Biochemist: What are the two sequences?

Structural biologist: The target, a LysR family transcriptional regulator from Streptomyces, is: MELRSLRHFSALAETLNFRVAAEHLHLTQPALTRSIAALERELGVQLFDRDKRHVALTADGAELLERAGEVLADAERLPPPPRG

The starting antibody Fv, numbered sequentially along each chain, is: VH: QVQLVQSGAEVKKPGSSVKVSCKASGYTFTRYAINWVRQAPGQGLEWMGEIGIRSDRTYYNEKFKAKATITADKSTSTAYMELSSLRSEDTAVYYCARDTPSSPGVMDYWGQGTTVTVSS VL: DIQMTQSPSSLSASVGDRVTITCRASQDINGLLNWYQQKPGKAPKLLIYYADDLDSGVPSRFSGSGSGTDFTFTISSLQPEDIATYFCQQSDDDTDTFGGGTKVEIK

Modelled complex:
């Protein structure tokens, strides 16, 4: 699981709107959708309940959001990884 | 295996109503939306509306807002669409279709269709 | 509502031919366009979603491309089992809309 996937997840969880989240991330909507789908497959859980007009976190999504906030905050305090 | 099994064909008189069922199996019913799409004889597809099963929120195409009522029963994993005040132009095949949870608006599995014939 | 103009309305081609179908949206739909196949007497089946992603189990002879308002569906080598009507559908706004369909036949 990559930090980028957590950032995409967090942006969607905060906005609950694919178009707005994609704009914030400088991605297309299909690109964000694919990233979220890939994360859900990797974790084996659905993170969002969705229909055309309403996006909401599932219970698993809410749990991940709490942990993602901690992981992303910790990652921002780390020096950039060495380039090999 | 994901399946959507719809109720059987109906022949109705003008002015009556009909309720079409769509029983889902092979997946977690509450995690997906169900769409309803109609196809009049020899014609294309028209989206009628959608129900988010977990939220119990419904969304309708304005064209069908006064015609159709979409509901679901979580305990039986079944979605329903009731058509009221039937007219001959309501003769069509009616499909239910599952909306994929990762890609809103993408209908990845479809029921077999229910033919509703309205004749006097 | 977003209007979807699909062309051609029908076509005849030989087995092995390349077949191309187009859809044009009345406004930019942000790549949120899907393609369905409907064989005679059967329900539609999803082939391609979000312009160019093949659904699981769909043969690689099917492909999609496009962006903005203009989208293309291609069958690289037409097979007898591909006789069907093909529909595009946009999912960008509050009301899904389908193209008028393209009936594909073998001559």
């Amino acid at each position: 699981m990559e930090l980028r996937s957590l950032r995409h997840f967090s942006a969607l969880a905060e906005t609950l709107n694919f178009r707005v989240a994609a704009e914030h991330l400088h991605l297309t909507q299909p690109a964000l959708t694919r990233s979220i789908a890939a994360l859900e497959r990797e974790l084996g859980v659905q993170l969002f309940d969705r229909d055309k007009r309403h996006v909401a976190l599932t219970a698993d999504g809410a749990e991940l959001l709490e942990r993602a906030g901690e992981v992303l905050a910790d990652a921002e305090r780390l020096p950039p990884p060495p380039r090999g | 295996q994901v399946q959507l099994v719809q109720s059987g064909a109906e022949v109705k008189k003008p002015g009556s109503s009909v309720k079409v069922s769509c029983k889902a199996s092979g997946y977690t019913f509450t995690r997906y939306a169900i769409n309803w799409v109609r196809q009049a004889p020899g014609q294309g597809l028209e989206w009628m509306g959608e129900i988010g099963i977990r939220s119990d929120r419904t969304y309708y195409n304005e064209k069908f807002k006064a015609k159709a009522t979409i509901t679901a029963d979580k305990s039986t994993s079944t979605a329903y669409m009731e058509l009221s005040s039937l007219r001959s132009e309501d003769t069509a095949v009616y499909y239910c279709a599952r909306d994929t949870p990762s890609s809103p608006g993408v209908m990845d599995y479809w029921g077999q269709g229910t033919t509703v014939t309205v004749s006097s | 509502d977003i209007q979807m103009t699909q062309s051609p309305s029908s076509l005849s081609a030989s087995v092995g031919d390349r077949v191309t179908i187009t859809c044009r949206a009345s406004q930019d739909i942000n790549g949120l366009l899907n393609w369905y196949q409907q064989k005679p007497g059967k329900a539609p089946k999803l082939l391609i979603y979000y312009a160019d992603d093949l659904d699981s189990g769909v043969p690689s002879r099917f492909s999609g491309s496009g962006s903005g308002t203009d989208f293309t569906f291609t069958i690289s080598s037409l097979q007898p089992e591909d006789i069907a009507t093909y529909f595009c559908q946009q999912s960008d706004d509050d009301t899904d809309t389908f193209g008028g369909g393209t009936k594909v036949e073998i001559k």

Biochemist: Where does it sit?

Structural biologist: Across a helical face and a neighbouring loop. Light-chain L32 and Y50 lie against the target's P30, and light-chain aspartates pair with its R19, R34, K52 and R53. The heavy chain mainly meets the loop from Q46 to H54. All structures and binding effects here are model predictions, not experimental findings.

Biochemist: Would heavy-chain P101E with light-chain L32Y be a gain or a loss for binding?

Structural biologist: A predicted loss. P101, in CDR-H3, hydrogen-bonds through its backbone to the target's R50, and L32, in CDR-L1, rests on Q29 and P30. The mutant has no reliable pose, so I can't separate the added charge from the added bulk.

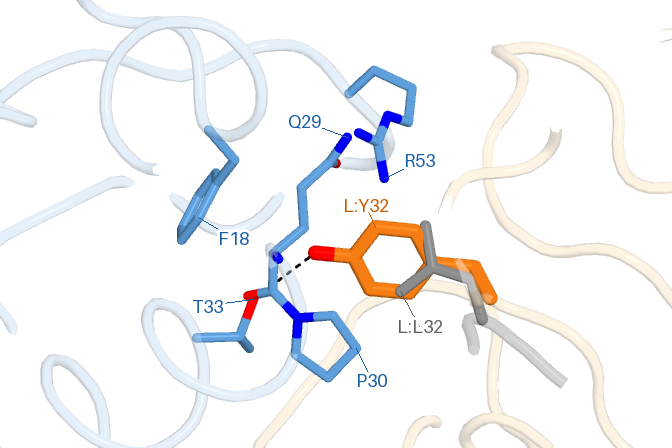
Light-chain L32Y near target Q29, P30 and T33, with the old side chain gray, the new one orange and target residues blue. The close-ups each come from a single predicted structure, whose polar contacts are dashed; the text counts only contacts that most of the models share.

Biochemist: Do heavy-chain R57H and light-chain G31F weaken or strengthen the grip?

Structural biologist: They weaken it greatly in the prediction. R57, in CDR-H2, lies against the target's H54, while G31, in CDR-L1, just grazes P30. A phenyl ring may not fit there, but the mutant's placement is uncertain and either change could be responsible.

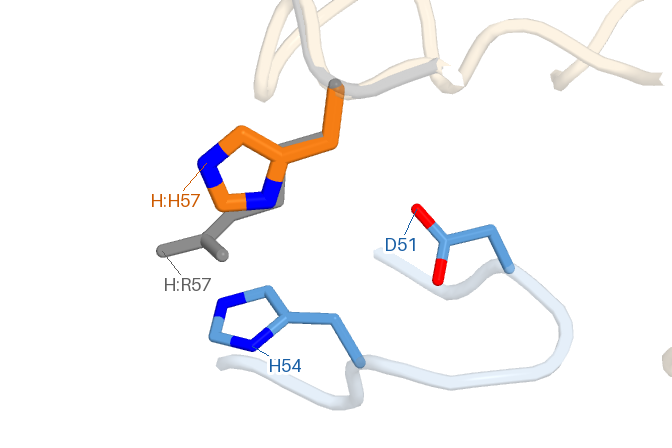
Heavy-chain R57H laid onto the earlier pose, near target D51 and H54.

Biochemist: Would you keep or drop heavy-chain T30Y with light-chain Y50N?

Structural biologist: Drop it; modelled binding suffers. T30, in CDR-H1, has no stable contact, whereas Y50, in CDR-L2, covers the target's P30 and T33. Small, polar asparagine might cover them poorly, though that is a guess with two changes and no dependable pose.

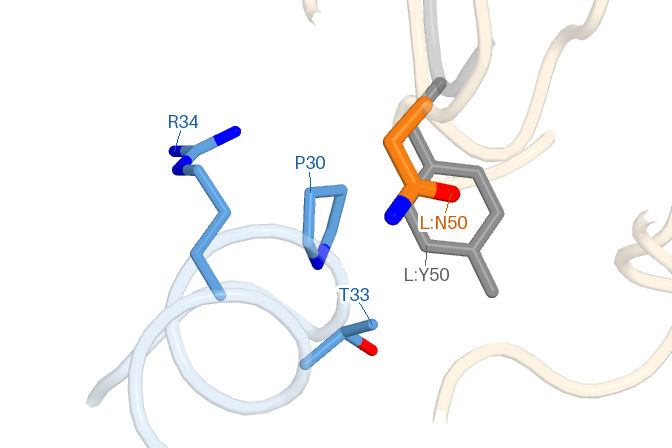
Light-chain Y50N near target P30, T33 and R34.

Biochemist: Is heavy-chain S102W with light-chain D92E a gain or a loss, in your view?

Structural biologist: Seemingly neither; the prediction is a wash. Tryptophan in CDR-H3 touches the target's A37 as serine does, and glutamate in CDR-L3 preserves the salt bridge to R19. Heavy-chain A33 picks up the target's D51, to no evident benefit.

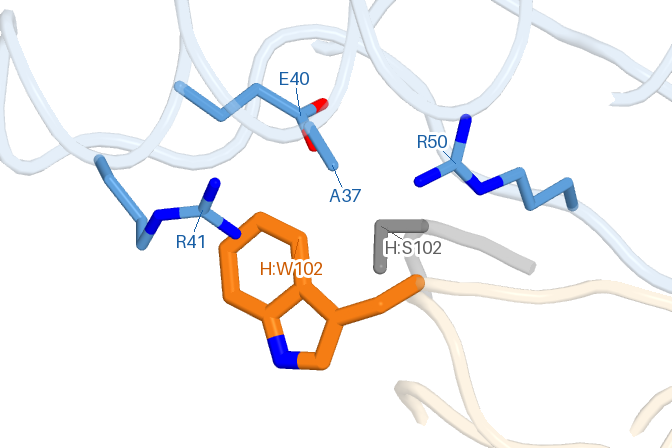
Heavy-chain S102W near target A37, E40, R41 and R50.

Biochemist: Do heavy-chain G52N and P104V leave binding unchanged?

Structural biologist: No, predicted binding goes up. In CDR-H2, asparagine hydrogen-bonds to the target's D49 and D51, where glycine only brushes D51. In CDR-H3, valine keeps proline's contact with R50 and trades F18 for D51. Heavy-chain S102 gains a backbone hydrogen bond to R50, though heavy-chain R54 loses its salt bridge to D49. I can't divide the credit, but both changes enter the best design so far.

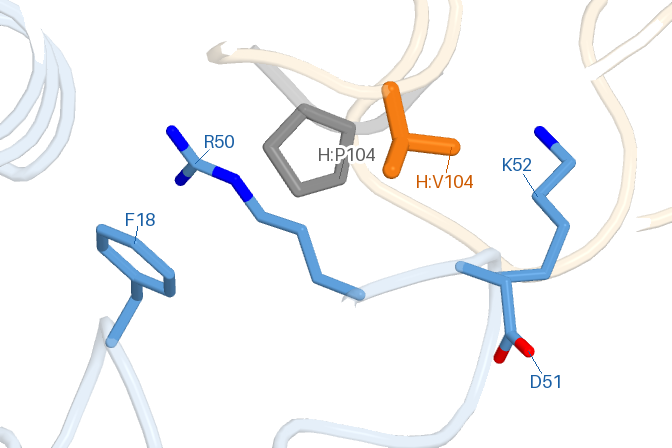
Heavy-chain P104V near target F18, R50, D51 and K52.

Biochemist: On that design, would light-chain G31I be a gain or a loss?

Structural biologist: A large predicted loss, with no credible pose. Glycine sits at the edge of the target's P30. Given the earlier phenylalanine mutant too, I infer that this spot lacks room for a side chain or needs glycine's backbone freedom.

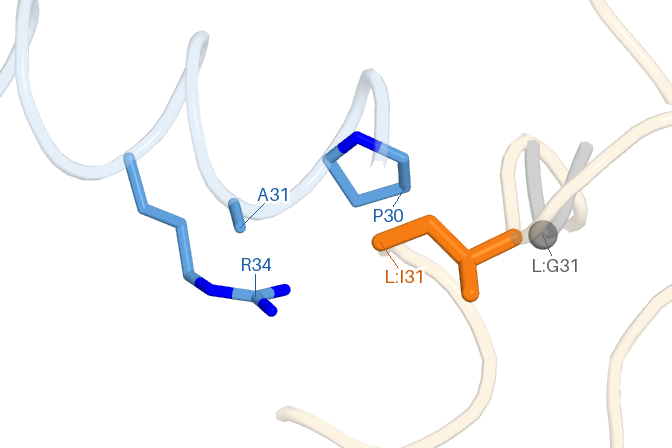
Light-chain G31I laid onto the earlier pose, near target P30, A31 and R34.

Biochemist: Does heavy-chain E50Y weaken or strengthen the grip?

Structural biologist: Neither; the computed grip is essentially unchanged. This CDR-H2 glutamate touches the target's K52 and hydrogen-bonds to its backbone. Tyrosine gives up that bond but lies against both D51 and K52, perhaps an even trade. E50 stays.

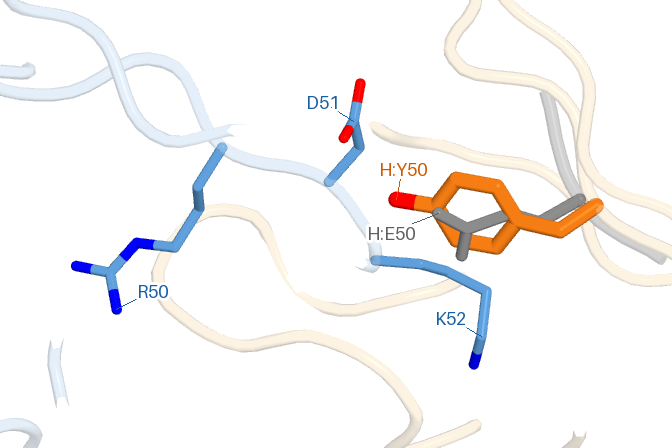
Heavy-chain E50Y near target R50, D51 and K52.

Biochemist: Keep or drop light-chain Y50V?

Structural biologist: Drop it; predicted binding suffers badly, and no convincing pose emerges. Valine is short and branches close to the backbone, so it probably can't reach across the target's P30 and T33 as tyrosine does.

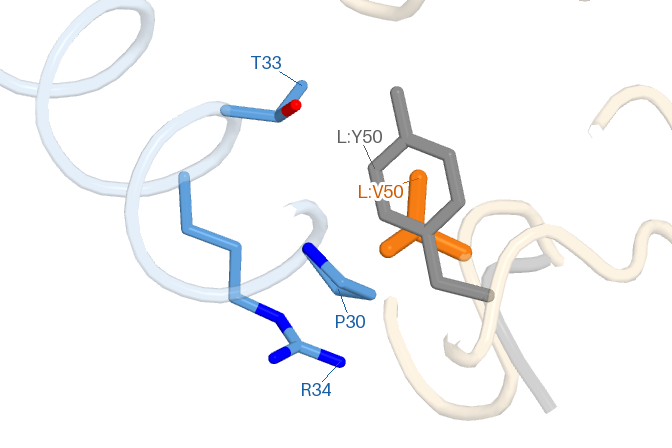
Light-chain Y50V near target P30, T33 and R34.

Biochemist: How about light-chain D96Y, gain or loss?

Structural biologist: Seemingly a loss, by the prediction. D96, in CDR-L3, forms a salt bridge with the target's K52; tyrosine merely leans on that lysine. Light-chain D94 gains a backbone hydrogen bond to K52, but heavy-chain E50 and R57 lose their bonds to K52 and H54. Packing appears a poor substitute for charge.

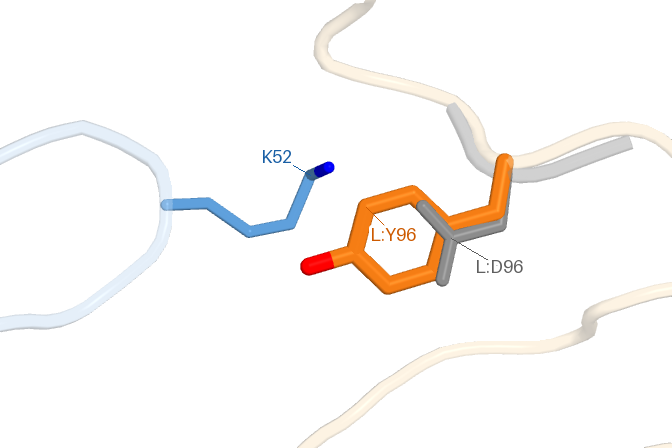
Light-chain D96Y beside target K52.

Biochemist: Do light-chain Y50H and D53R leave binding unchanged?

Structural biologist: Yes, about unchanged as modelled, so neither is adopted. Histidine still covers the target's P30 and T33 and adds a hydrogen bond to R34. Its CDR-L2 neighbour swaps a salt bridge with R34 for contact between like charges. A benefit and a penalty may be cancelling.

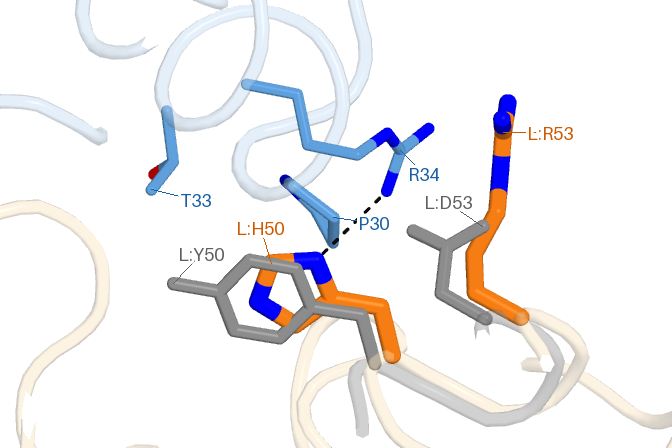
Light-chain Y50H and D53R near target P30, T33 and R34.

Biochemist: Would heavy-chain S102G with light-chain G31S be a gain or a loss?

Structural biologist: A predicted loss. S102 touches the target's A37 and bonds through its backbone to R50; glycine could loosen that loop. Serine at light-chain 31 could crowd P30, consistent with the other replacements there. Without a trustworthy pose, both remain suspects.

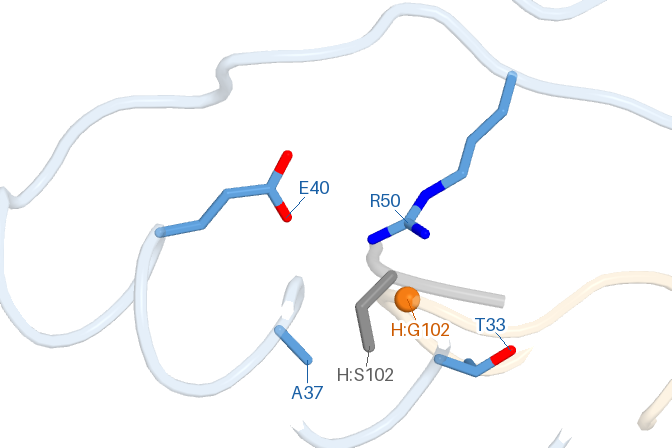
Heavy-chain S102G near target T33, A37, E40 and R50.

Biochemist: Does light-chain D96S weaken or strengthen the grip?

Structural biologist: It is expected to weaken it, and the pose becomes uncertain. Serine can't form aspartate's salt bridge with the target's K52. Small and large neutral replacements both fare worse, which points to the negative charge.

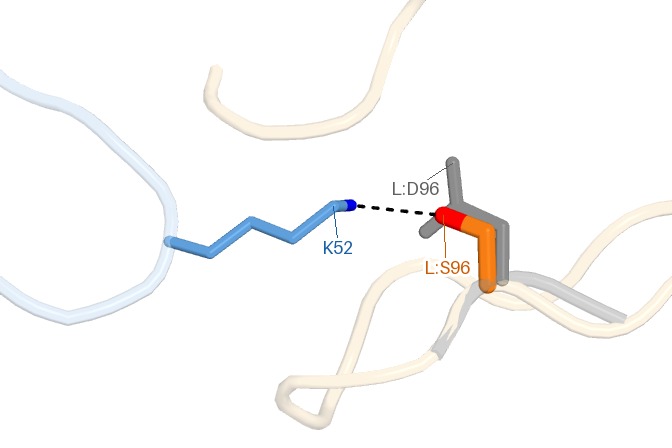
Light-chain D96S beside target K52.

Biochemist: Would you keep heavy-chain R54H with light-chain D93N?

Structural biologist: Drop it; computed binding falls. In CDR-H2, R54 now hydrogen-bonds to the target's Q46, while the shorter histidine only skims D49. In CDR-L3, asparagine makes a backbone hydrogen bond to K52, which aspartate hardly reaches. Yet heavy-chain E50 loses its bond to K52, and heavy-chain S102 and V104 slip off A37 and D51. Those losses may outweigh the new bond.

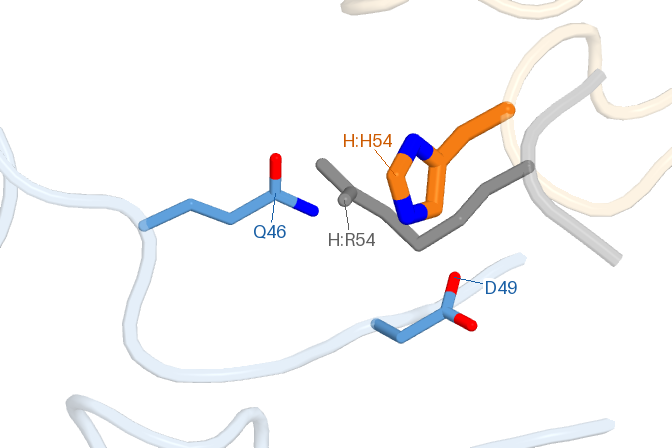
Heavy-chain R54H near target Q46 and D49.

Biochemist: What is your view of heavy-chain Y59R with light-chain T95P?

Structural biologist: Seemingly a large loss; the prediction settles on no firm pose. Y59, in CDR-H2, hydrogen-bonds to the target's D51 and lies along K52 and R53, where arginine could be repelled. T95 scarcely meets K52, but proline could distort CDR-L3. Either might explain it.

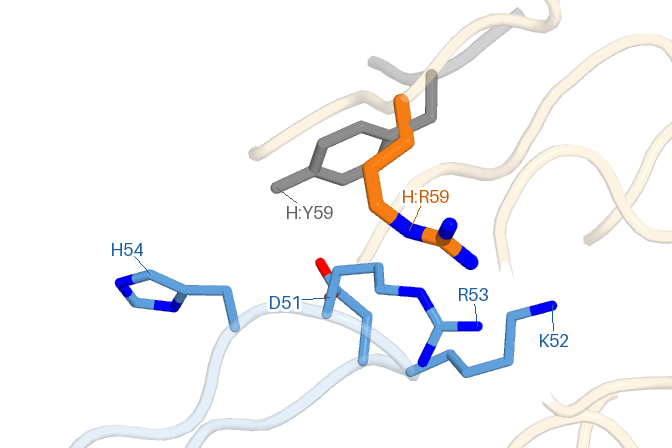
Heavy-chain Y59R near target D51, K52, R53 and H54.

Biochemist: Does light-chain Y50L leave binding unchanged?

Structural biologist: No, modelled binding goes up, making this the best design so far. Leucine keeps the target's P30 and T33 and also meets R34. Light-chain D52 regains its starting salt bridge to R34, although light-chain L32 leaves P30. Leucine reaches further than valine, is less polar than asparagine and is smaller than the rings, which may let CDR-L2 settle against the helix.

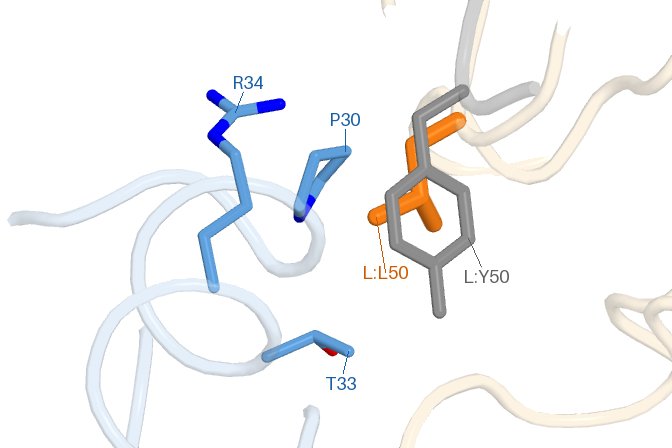
Light-chain Y50L near target P30, T33 and R34.

Biochemist: Would heavy-chain S102L with light-chain D52N be a gain or a loss?

Structural biologist: Neither one, as predicted, so I set both aside. Leucine only grazes the target's T33, A37 and R50, without serine's backbone bond. In CDR-L2, asparagine replaces the salt bridge to R34 with a hydrogen bond. The contacts look weaker, so they don't fully explain the tie.

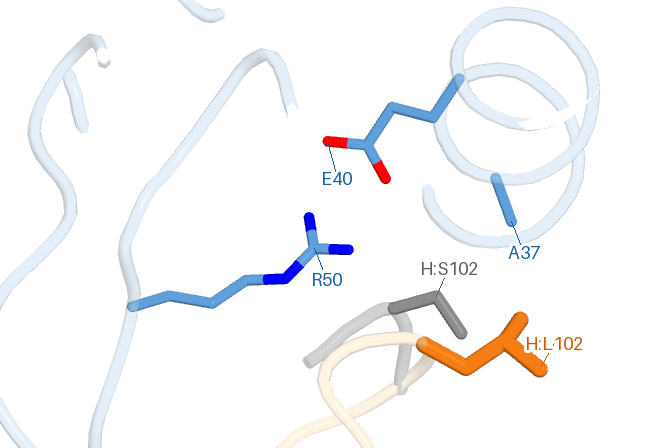
Heavy-chain S102L near target A37, E40 and R50.

Biochemist: Do heavy-chain N52G and P101L weaken or strengthen the grip?

Structural biologist: They strengthen it in the model, and both are carried forward. Restoring glycine gives up asparagine's hydrogen bond to the target's D51. Leucine rests on T33 and bonds backbone to backbone with D51, replacing proline's bond to R50; unlike proline, it has a backbone NH to offer. The pose shifts: heavy-chain R31 engages Q46 and the R50 backbone, while heavy-chain W47 and E50 leave K52. Neither change can claim the gain alone.

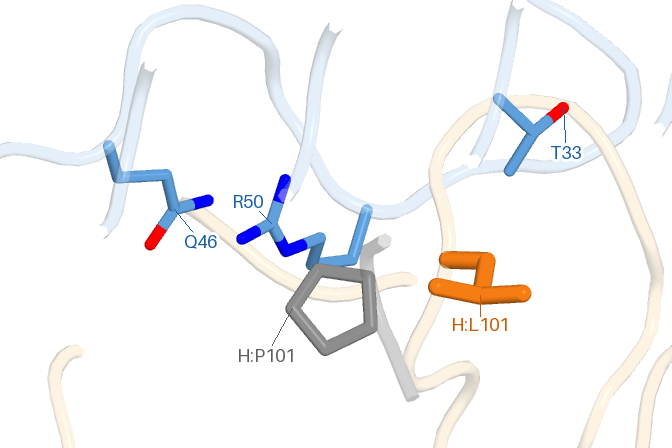
Heavy-chain P101L near target T33, Q46 and R50.

Biochemist: Keep or drop heavy-chain L101V?

Structural biologist: Drop it; predicted binding suffers greatly. Valine loses the target's T33 and D51 and bonds to R50 as proline does. Some K52 contacts return, but heavy-chain R31 and A33 lose their backbone bonds to R50, and heavy-chain Y32 leaves it too. Valine also has an NH, so leucine's reach and shape probably sustain the shifted pose.

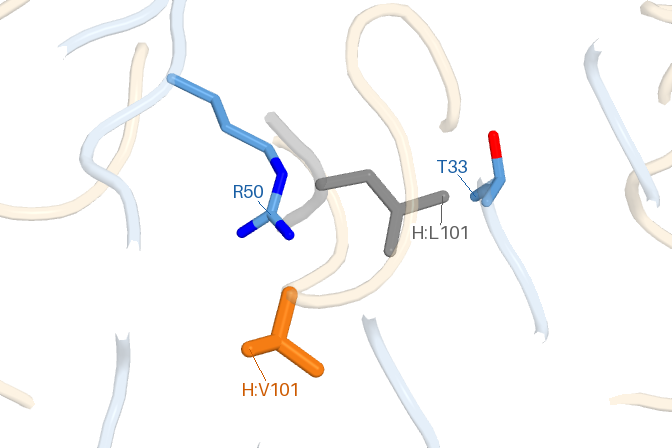
Heavy-chain L101V near target T33 and R50.

Biochemist: Which design is best overall?

Structural biologist: The one with heavy-chain P101L and P104V and light-chain Y50L. It is predicted to bind far better than the start, with moderate confidence in its interface. Its sequence is: VH: QVQLVQSGAEVKKPGSSVKVSCKASGYTFTRYAINWVRQAPGQGLEWMGEIGIRSDRTYYNEKFKAKATITADKSTSTAYMELSSLRSEDTAVYYCARDTLSSVGVMDYWGQGTTVTVSS VL: DIQMTQSPSSLSASVGDRVTITCRASQDINGLLNWYQQKPGKAPKLLIYLADDLDSGVPSRFSGSGSGTDFTFTISSLQPEDIATYFCQQSDDDTDTFGGGTKVEIK

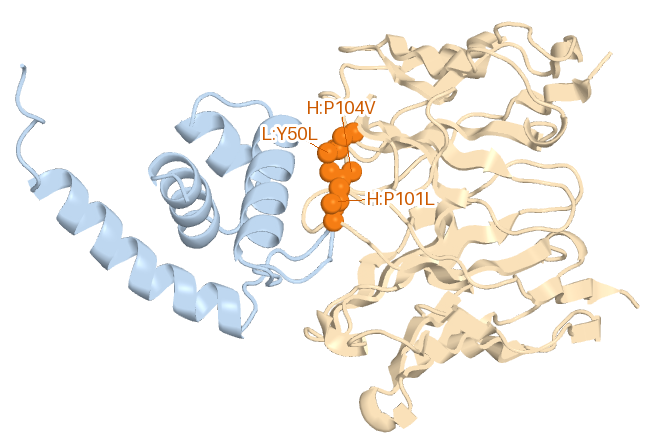
The final complex, with the target pale blue, the binder pale orange and side chains that differ from the start as orange spheres.

Biochemist: So what does this target want from a binder?

Structural biologist: On the helical face, the predictions favor leucines: light-chain 50 across the target's P30, T33 and R34, and heavy-chain 101 on T33. Along the loop, they favor backbone hydrogen bonds from heavy-chain 31, 33 and 101 to the target's R50 and D51, with heavy-chain R54 paired with D49 and heavy-chain Y59 against R53.

Light-chain aspartates meet the target's positive charges: 96 at K52 and R53, 92 at R19, and 52 and 53 at R34. Position 96 most clearly seems to need its acid, while the others, like heavy-chain 102, tolerate some substitutions in paired changes. The predictions argue against valine at either leucine position, a neutral residue at light-chain 96, and replacing the glycine at light-chain 31, especially with something bulky.